The target is a DUF2877 domain-containing protein from Buttiauxella izardii.

Target sequence: MMDAQLAKIIGFGHGLTPDGDDYLLGYLAALWSWREVEGIALHWENLQNAVPPLLSRTNDISRHYVTRGLEGHFSEPIYQLIQLLYSNAQTTQIRTAALGVMQFGSSSGVDCLAGLLHGLRTLKATL

Starting minibinder sequence: MKLNKKKLAKFIKELMKFAGIFDVEKLEEIIEELENDPDDGEFIKNMLESYKTLLKIIKEVKQ

Computed backbone of the complex, before any changes:
Amino acid sequence: MMDAQLAKIIGFGHGLTPDGDDYLLGYLAALWSWREVEGIALHWENLQNAVPPLLSRTNDISRHYVTRGLEGHFSEPIYQLIQLLYSNAQTTQIRTAALGVMQFGSSSGVDCLAGLLHGLRTLKATL
Amino acid sequence: MKLNKKKLAKFIKELMKFAGIFDVEKLEEIIEELENDPDDGEFIKNMLESYKTLLKIIKEVKQ
């Protein structure tokens, strides 16, 4: 069940924003623009229903960020990277945006990129 | 613009070229923690795959 897996992820790891929460944020960021598209919509709805009840497993800081992510609100570096990935951006633009994600929180940035990769693979497999 | 699966794969590969700034020890710790609580659910398997992919790229870039 997806709920059981999310329960293992939320609050997982270390830091003020645990690794699992940052991973989930990257995952959500990748899917946000596709949330109403056939093939993704049910998956997004399932995330919307499953994640909020599990947020008690993490701290107030991460809970805030994940809640905002479910509403489509991401940090500016993450938002910029996503927009470039869906456009015909050049490699140098993508590199600069990815470095911006890493600079926001070097520990958190790698988790967000890992989650982003997962979300992009989900899109690739579904679309 | 419609998502092009071939372009998406290429852009993911280009993004991975920045893996040289990743903390290898952090990636190894996360992988170990996930493997110590194994799960055959698809989401967790993809999560483990994502971290392993980043680790593999770091090793290739740093050679």

All structures and binding outcomes described here are computed, and none has been measured.

## Candidate 1: M47→L

The first swap, M47→L, replaces a methionine in binder helix 3 that rests against target I9, F12 and Y23. Predicted binding is greatly reduced, and the starting design stays. No reliable pose emerges, suggesting that branched leucine, though also hydrophobic, cannot fit where the longer, flexible methionine does.

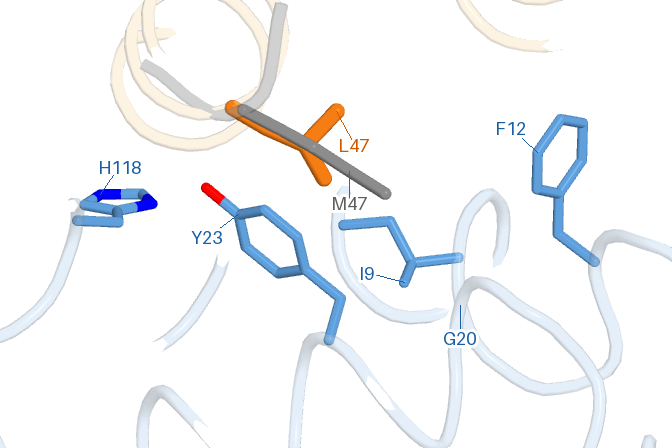
M47→L, with the old side chain gray, the new one orange, and target I9, F12, G20, Y23 and H118 blue. Dashes in these pictures mark polar contacts in a single prediction; a bond that most other predictions lack is treated as absent in the text.

## Candidate 2: F11→V/G41→Q/Y51→V

Binder F11, in helix 1, contacts target L85 and I94, while the loop residue G41 grazes target Q5. Y51, in helix 3, lies against target Y23 and A114 and hydrogen-bonds to D111. The three swaps bring a large predicted loss and are dropped. The binder has no dependable placement; removing two aromatic rings is a plausible cause, though neither change is isolated.

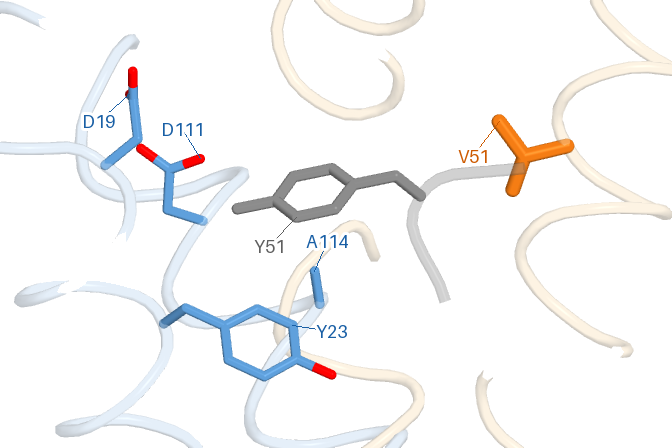
Y51→V laid onto the earlier pose, beside target D19, Y23, D111 and A114.

## Candidate 3: F43→I

F43, in binder helix 3, nestles among target M2, Q5, I9, Y23, Y27 and H118. Isoleucine underperforms in silico and is not kept. Its pose is uncertain, but the smaller side chain probably cannot span this broad pocket.

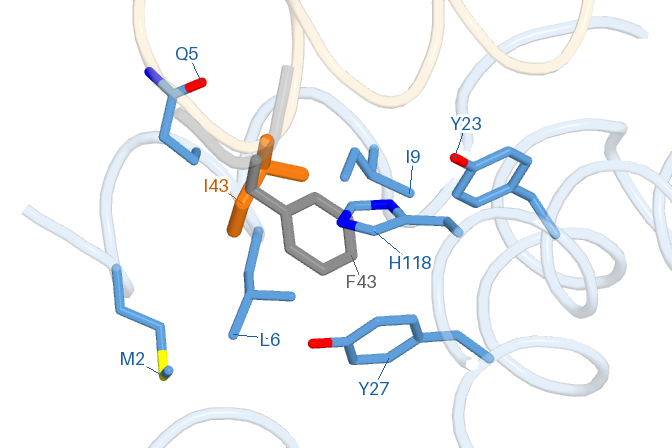
F43→I among target M2, Q5, I9, Y23, Y27 and H118.

## Candidate 4: I30→T

I30, in binder helix 2, leans on target D19. Threonine is predicted to be deleterious, so isoleucine remains. T30 hydrogen-bonds to D19, but helix 1 loses contacts with target L81, L117 and L120. The new bond apparently does not repay the lost hydrophobic packing.

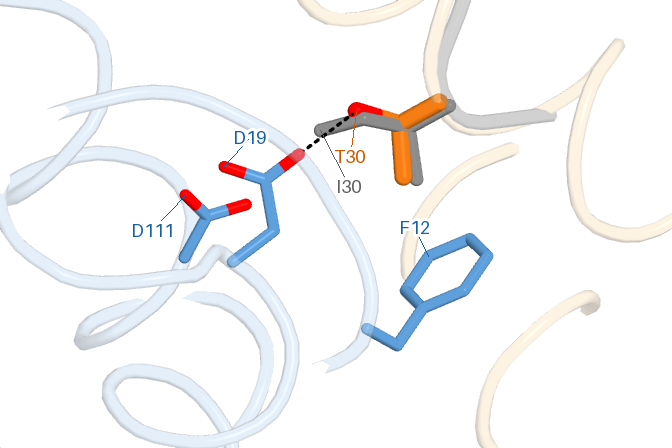
I30→T near target F12, D19 and D111.

## Candidate 5: M16→F

M16, in binder helix 1, touches target L117. With phenylalanine, predicted binding is essentially unchanged, and methionine is retained. The ring meets the same leucine and finds no new partner, so either hydrophobic side chain seems adequate.

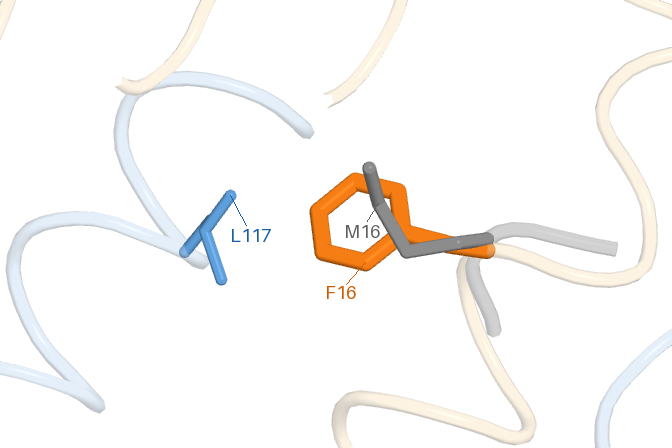
M16→F beside target L117.

## Candidate 6: I21→Y

At the end of binder helix 1, I21 contacts target L99 and M102. Tyrosine gives a predicted gain, making this the best design so far. Y21 keeps only the L99 contact, while elsewhere binder M1 reaches target W34 and binder D37 forms a salt bridge with target K8. The ring may cover L99 better, although the distant changes could also contribute.

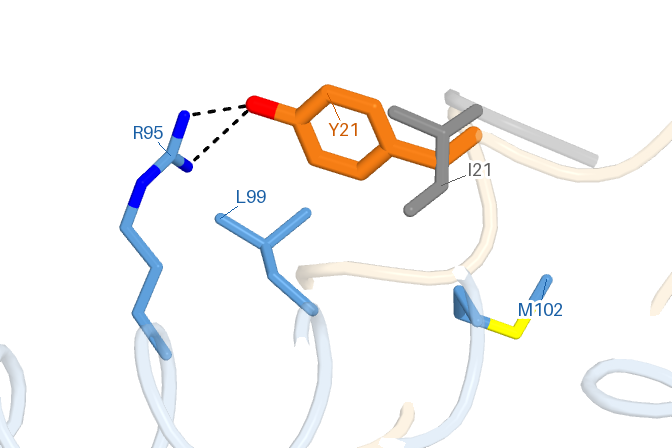
I21→Y near target R95, L99 and M102.

## Candidate 7: N46→G

N46, in binder helix 3, sits against target H118 and shares a backbone hydrogen bond with target R121. Glycine is predicted to destabilize the complex severely and is rejected. G46 only brushes target Y23 and H118, and the bond to R121 disappears. Glycine probably both leaves a gap and loosens the helix.

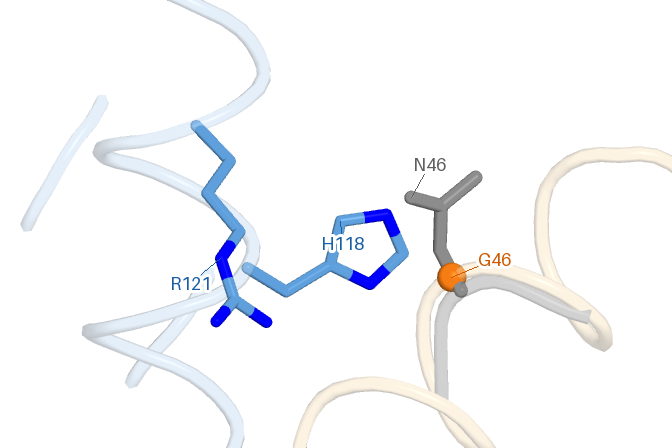
N46→G beside target H118 and R121.

## Candidate 8: L8→Q/F11→E/E33→D

In binder helix 1, L8 and F11 cover a largely hydrophobic patch that includes target L81, L85, I94 and L120. E33, in helix 2, touches target F12 and hydrogen-bonds to H14. Predicted binding is sharply reduced, and the swaps are discarded. No trustworthy pose results. Burying polar and charged groups among leucines is a likely penalty, though the shorter aspartate may also matter.

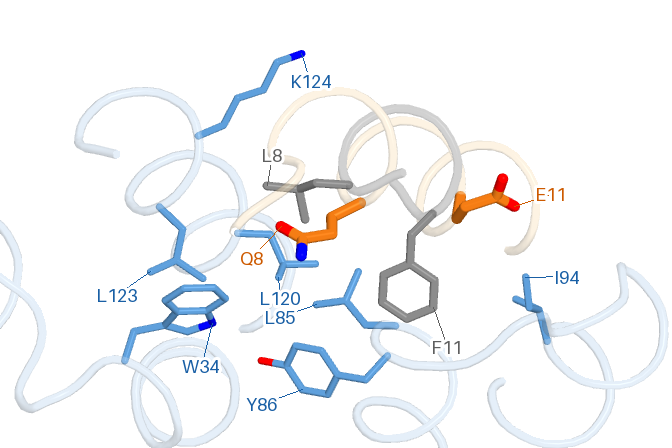
L8→Q/F11→E laid onto the earlier pose, near target L85, I94, L120 and K124.

## Candidate 9: L15→M/E29→M/D37→Y

Binder L15, in helix 1, lies among target L81, L113, L116 and L117. E29, in helix 2, hydrogen-bonds to target H14, and D37, in the next loop, pairs with target K8. This candidate underperforms badly in silico and is set aside. The methionines only skim target L113 and H14, while Y37 contacts target K8 and F12 and bonds to the K8 backbone. Looser packing in the leucine cluster and the lost salt bridge may share the blame.

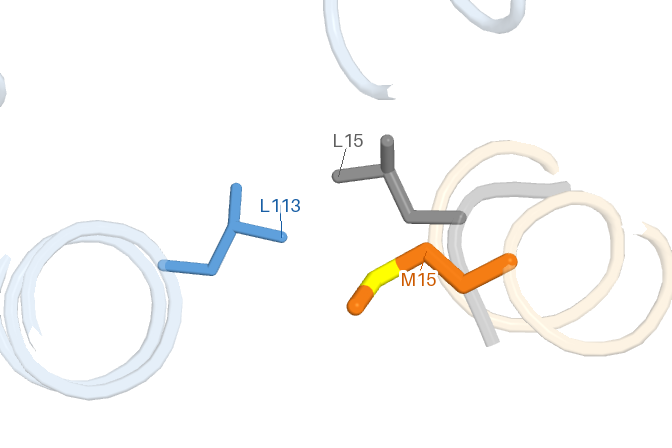
L15→M beside target L113, with the old binder laid onto the new pose.

## Candidate 10: K26→Y

K26, in binder helix 2, forms a salt bridge with target D19 and touches S107. Tyrosine causes a large predicted loss, so lysine stays. The variant cannot be placed reliably, plausibly because a bulky, neutral ring cannot complement the acidic site around target D19 and D111.

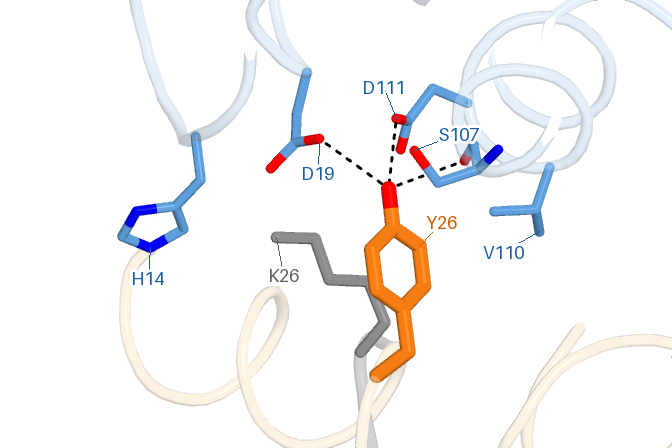
K26→Y near target H14, D19, S107, V110 and D111.

## Candidate 11: K2→A/E14→Q/L34→F

Near the binder's N-terminus, K2 grazes target W34. E14, in helix 1, contacts target T91 and I94, and L34, in helix 2, meets target F12. Predicted binding is reduced, and none of the swaps is kept. A2 has no lasting partner, Q14 retains only T91, and F34 adds target K8. Packing lost elsewhere, on target L81, L123 and L127, may contribute, but no swap can be singled out.

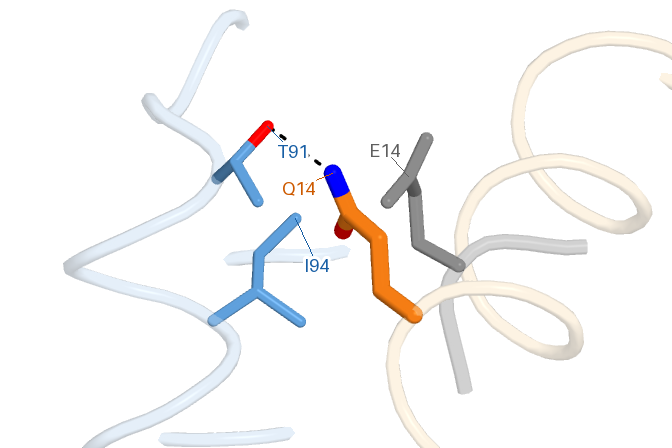
E14→Q beside target T91 and I94.

## Candidate 12: Y21→G

Binder Y21 rests on target L99. Replacing it with glycine is predicted to be deleterious, and tyrosine is retained. G21 makes only a faint contact with target M102. Together with the earlier isoleucine comparison, this suggests that a large side chain helps cover this hydrophobic surface.

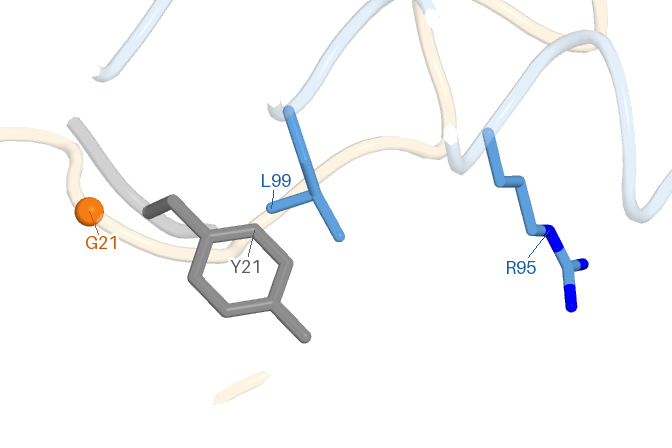
Y21→G near target R95 and L99.

## Candidate 13: L27→H/D39→L/E42→R

Binder L27, in helix 2, touches target V110, and the loop residue D39 pairs with target K8. E42, in helix 3, has a backbone hydrogen bond with target Q5. The combination yields a predicted loss and is dropped. H27 adds a hydrogen bond to target D111, R42 preserves the backbone bond, and L39 lies against target A4, Q5 and K8. These additions may not offset the lost salt bridge and the contacts shed around helix 1.

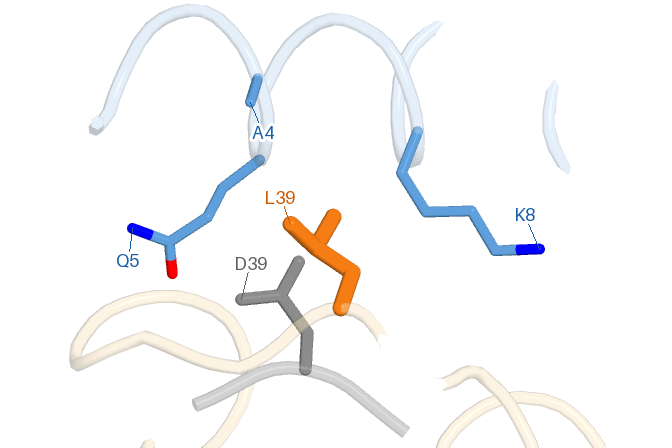
D39→L beside target A4, Q5 and K8.

## Candidate 14: K5→A/E29→Y/F43→Y

Binder K5, in helix 1, hydrogen-bonds to the backbone of target L127; binder E29 bonds to target H14, and binder F43 fills the pocket around target Y23 and Y27. The swaps are predicted to destabilize the complex strongly and are discarded. A5 loses its contact, Y29 still bonds to H14, and Y43 keeps its partners except target M2. A buried hydroxyl or a looser binder N-terminus could be responsible, but their effects cannot be separated.

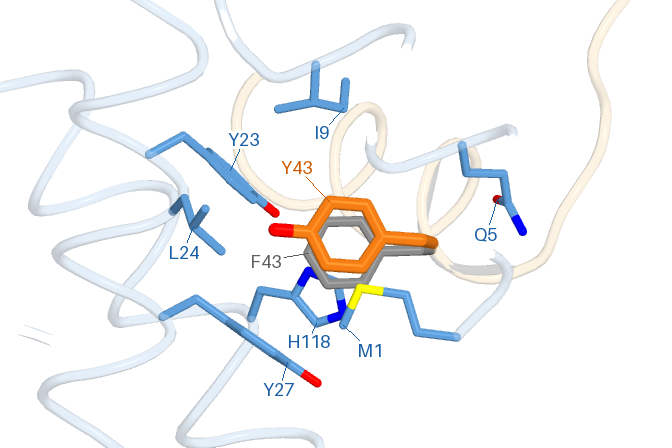
F43→Y among target Q5, I9, Y23, Y27 and H118.

## Candidate 15: N4→S/E49→K/L54→F

Binder N4, in the opening loop, and E49, in helix 3, have no regular partners, whereas L54, further along that helix, contacts target A114 and L117. Predicted binding is improved, and all three swaps enter the best design so far. F54 additionally reaches target L113, S4 brushes target L127, and K49 sits near the like-charged target R121. Broader hydrophobic coverage by F54 may outweigh that repulsion, although credit belongs only to the set.

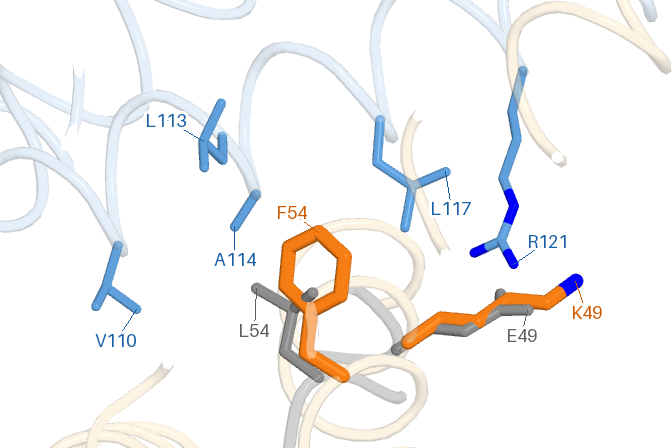
E49→K/L54→F near target L113, A114, L117 and R121.

## Candidate 16: Y51→R

Binder Y51 lies against target Y23 and A114 while hydrogen-bonding to D111. Arginine is predicted to be highly deleterious and is rejected. Although it could in principle pair with D111, no credible pose is found. As with the valine-containing candidate, the result suggests a need for tyrosine's ring, perhaps with its hydroxyl.

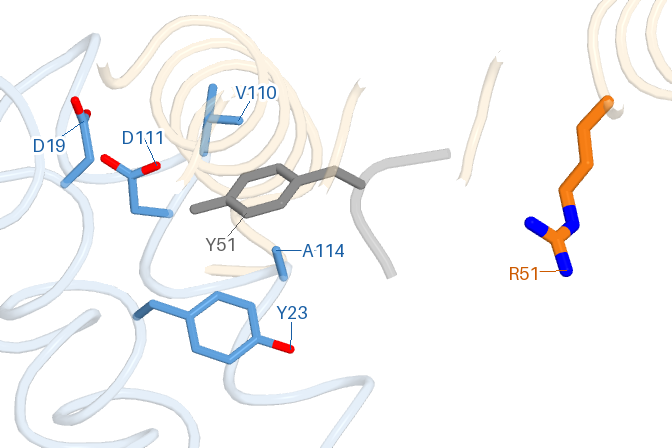
Y51→R laid onto the earlier pose, near target D19, Y23, D111 and A114.

## Candidate 17: I12→M

I12, in binder helix 1, contacts target L117, L120 and R121. The methionine variant outperforms the best design so far in silico and replaces it. M12 has the same partners, so its contacts alone do not explain the gain. Its flexibility may let the helix settle differently, as binder L3 and L8 now reach target L85.

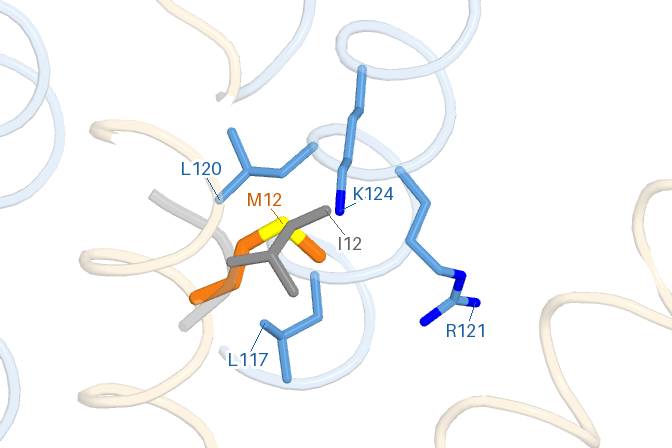
I12→M beside target L117, L120, R121 and K124.

## Candidate 18: F18→I

F18, also in binder helix 1, meets target R95, A98, L99 and L113. Isoleucine is predicted to be beneficial and is carried forward. I18 touches the same residues, leaving the cause unclear; a compact aliphatic group may simply fit more easily than a ring.

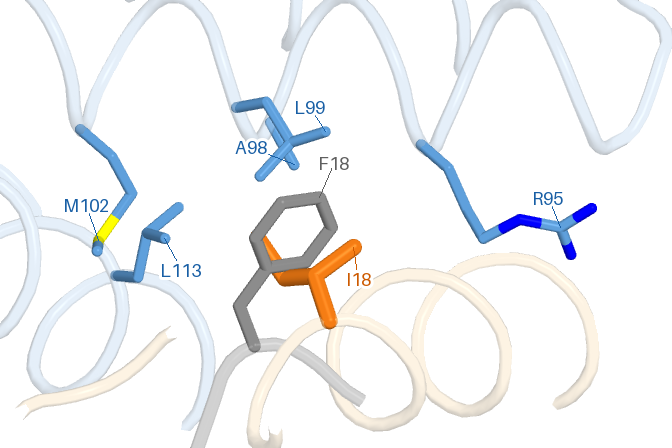
F18→I among target R95, A98, L99, M102 and L113.

## Candidate 19: E14→K

Binder E14 contacts target T91 and I94 and now forms a salt bridge with R95. Reversing its charge is predicted to be roughly neutral, so glutamate stays. K14 keeps the I94 contact and hydrogen-bonds to target N88 and the A89 backbone, which may compensate for the lost bridge.

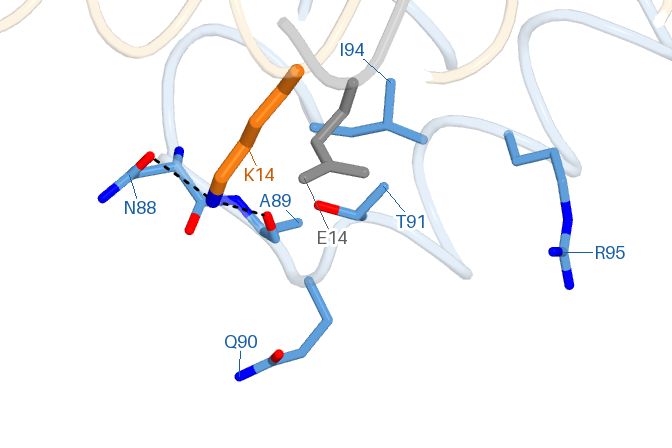
E14→K near target N88, A89, T91, I94 and R95.

## The resulting design

The best design overall is candidate 18, which carries N4→S/I12→M/F18→I/I21→Y/E49→K/L54→F. Its predicted binding is greatly improved over the start, and its interface is modelled with confidence.

Final sequence: MKLSKKKLAKFMKELMKIAGYFDVEKLEEIIEELENDPDDGEFIKNMLKSYKTFLKIIKEVKQ

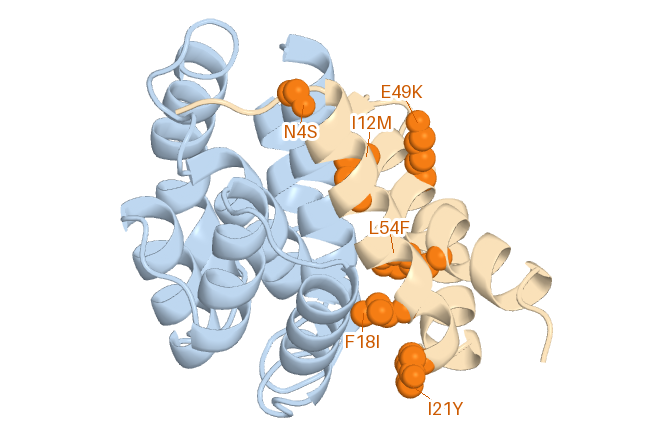
The whole final complex, with the target pale blue, the binder pale orange, and side chains that differ from the start as orange spheres.

The predictions favor a binder whose helices 1 and 3 supply closely fitted hydrophobic side chains. In helix 3, they favor phenylalanine at 43, methionine at 47 and tyrosine at 51 around target Y23, with asparagine at 46 beside target H118 and R121. Phenylalanine at 54 also appears suitable, though it is tested only in combination. In helix 1, they favor flexible methionine at 12, compact isoleucine at 18 and a large tyrosine at 21. Combined swaps suggest keeping binder L8, F11 and L15 against the target's leucine-rich surface. In helix 2, the preference is for lysine at 26 facing target D19 and D111, and for isoleucine over threonine at 30.

Binder positions 14 and 16 appear more permissive, accepting lysine and phenylalanine respectively. The predictions disfavor glycine at contact positions, branched replacements for binder F43 or M47, arginine in place of binder Y51, and new hydrogen bonds gained at the expense of hydrophobic packing.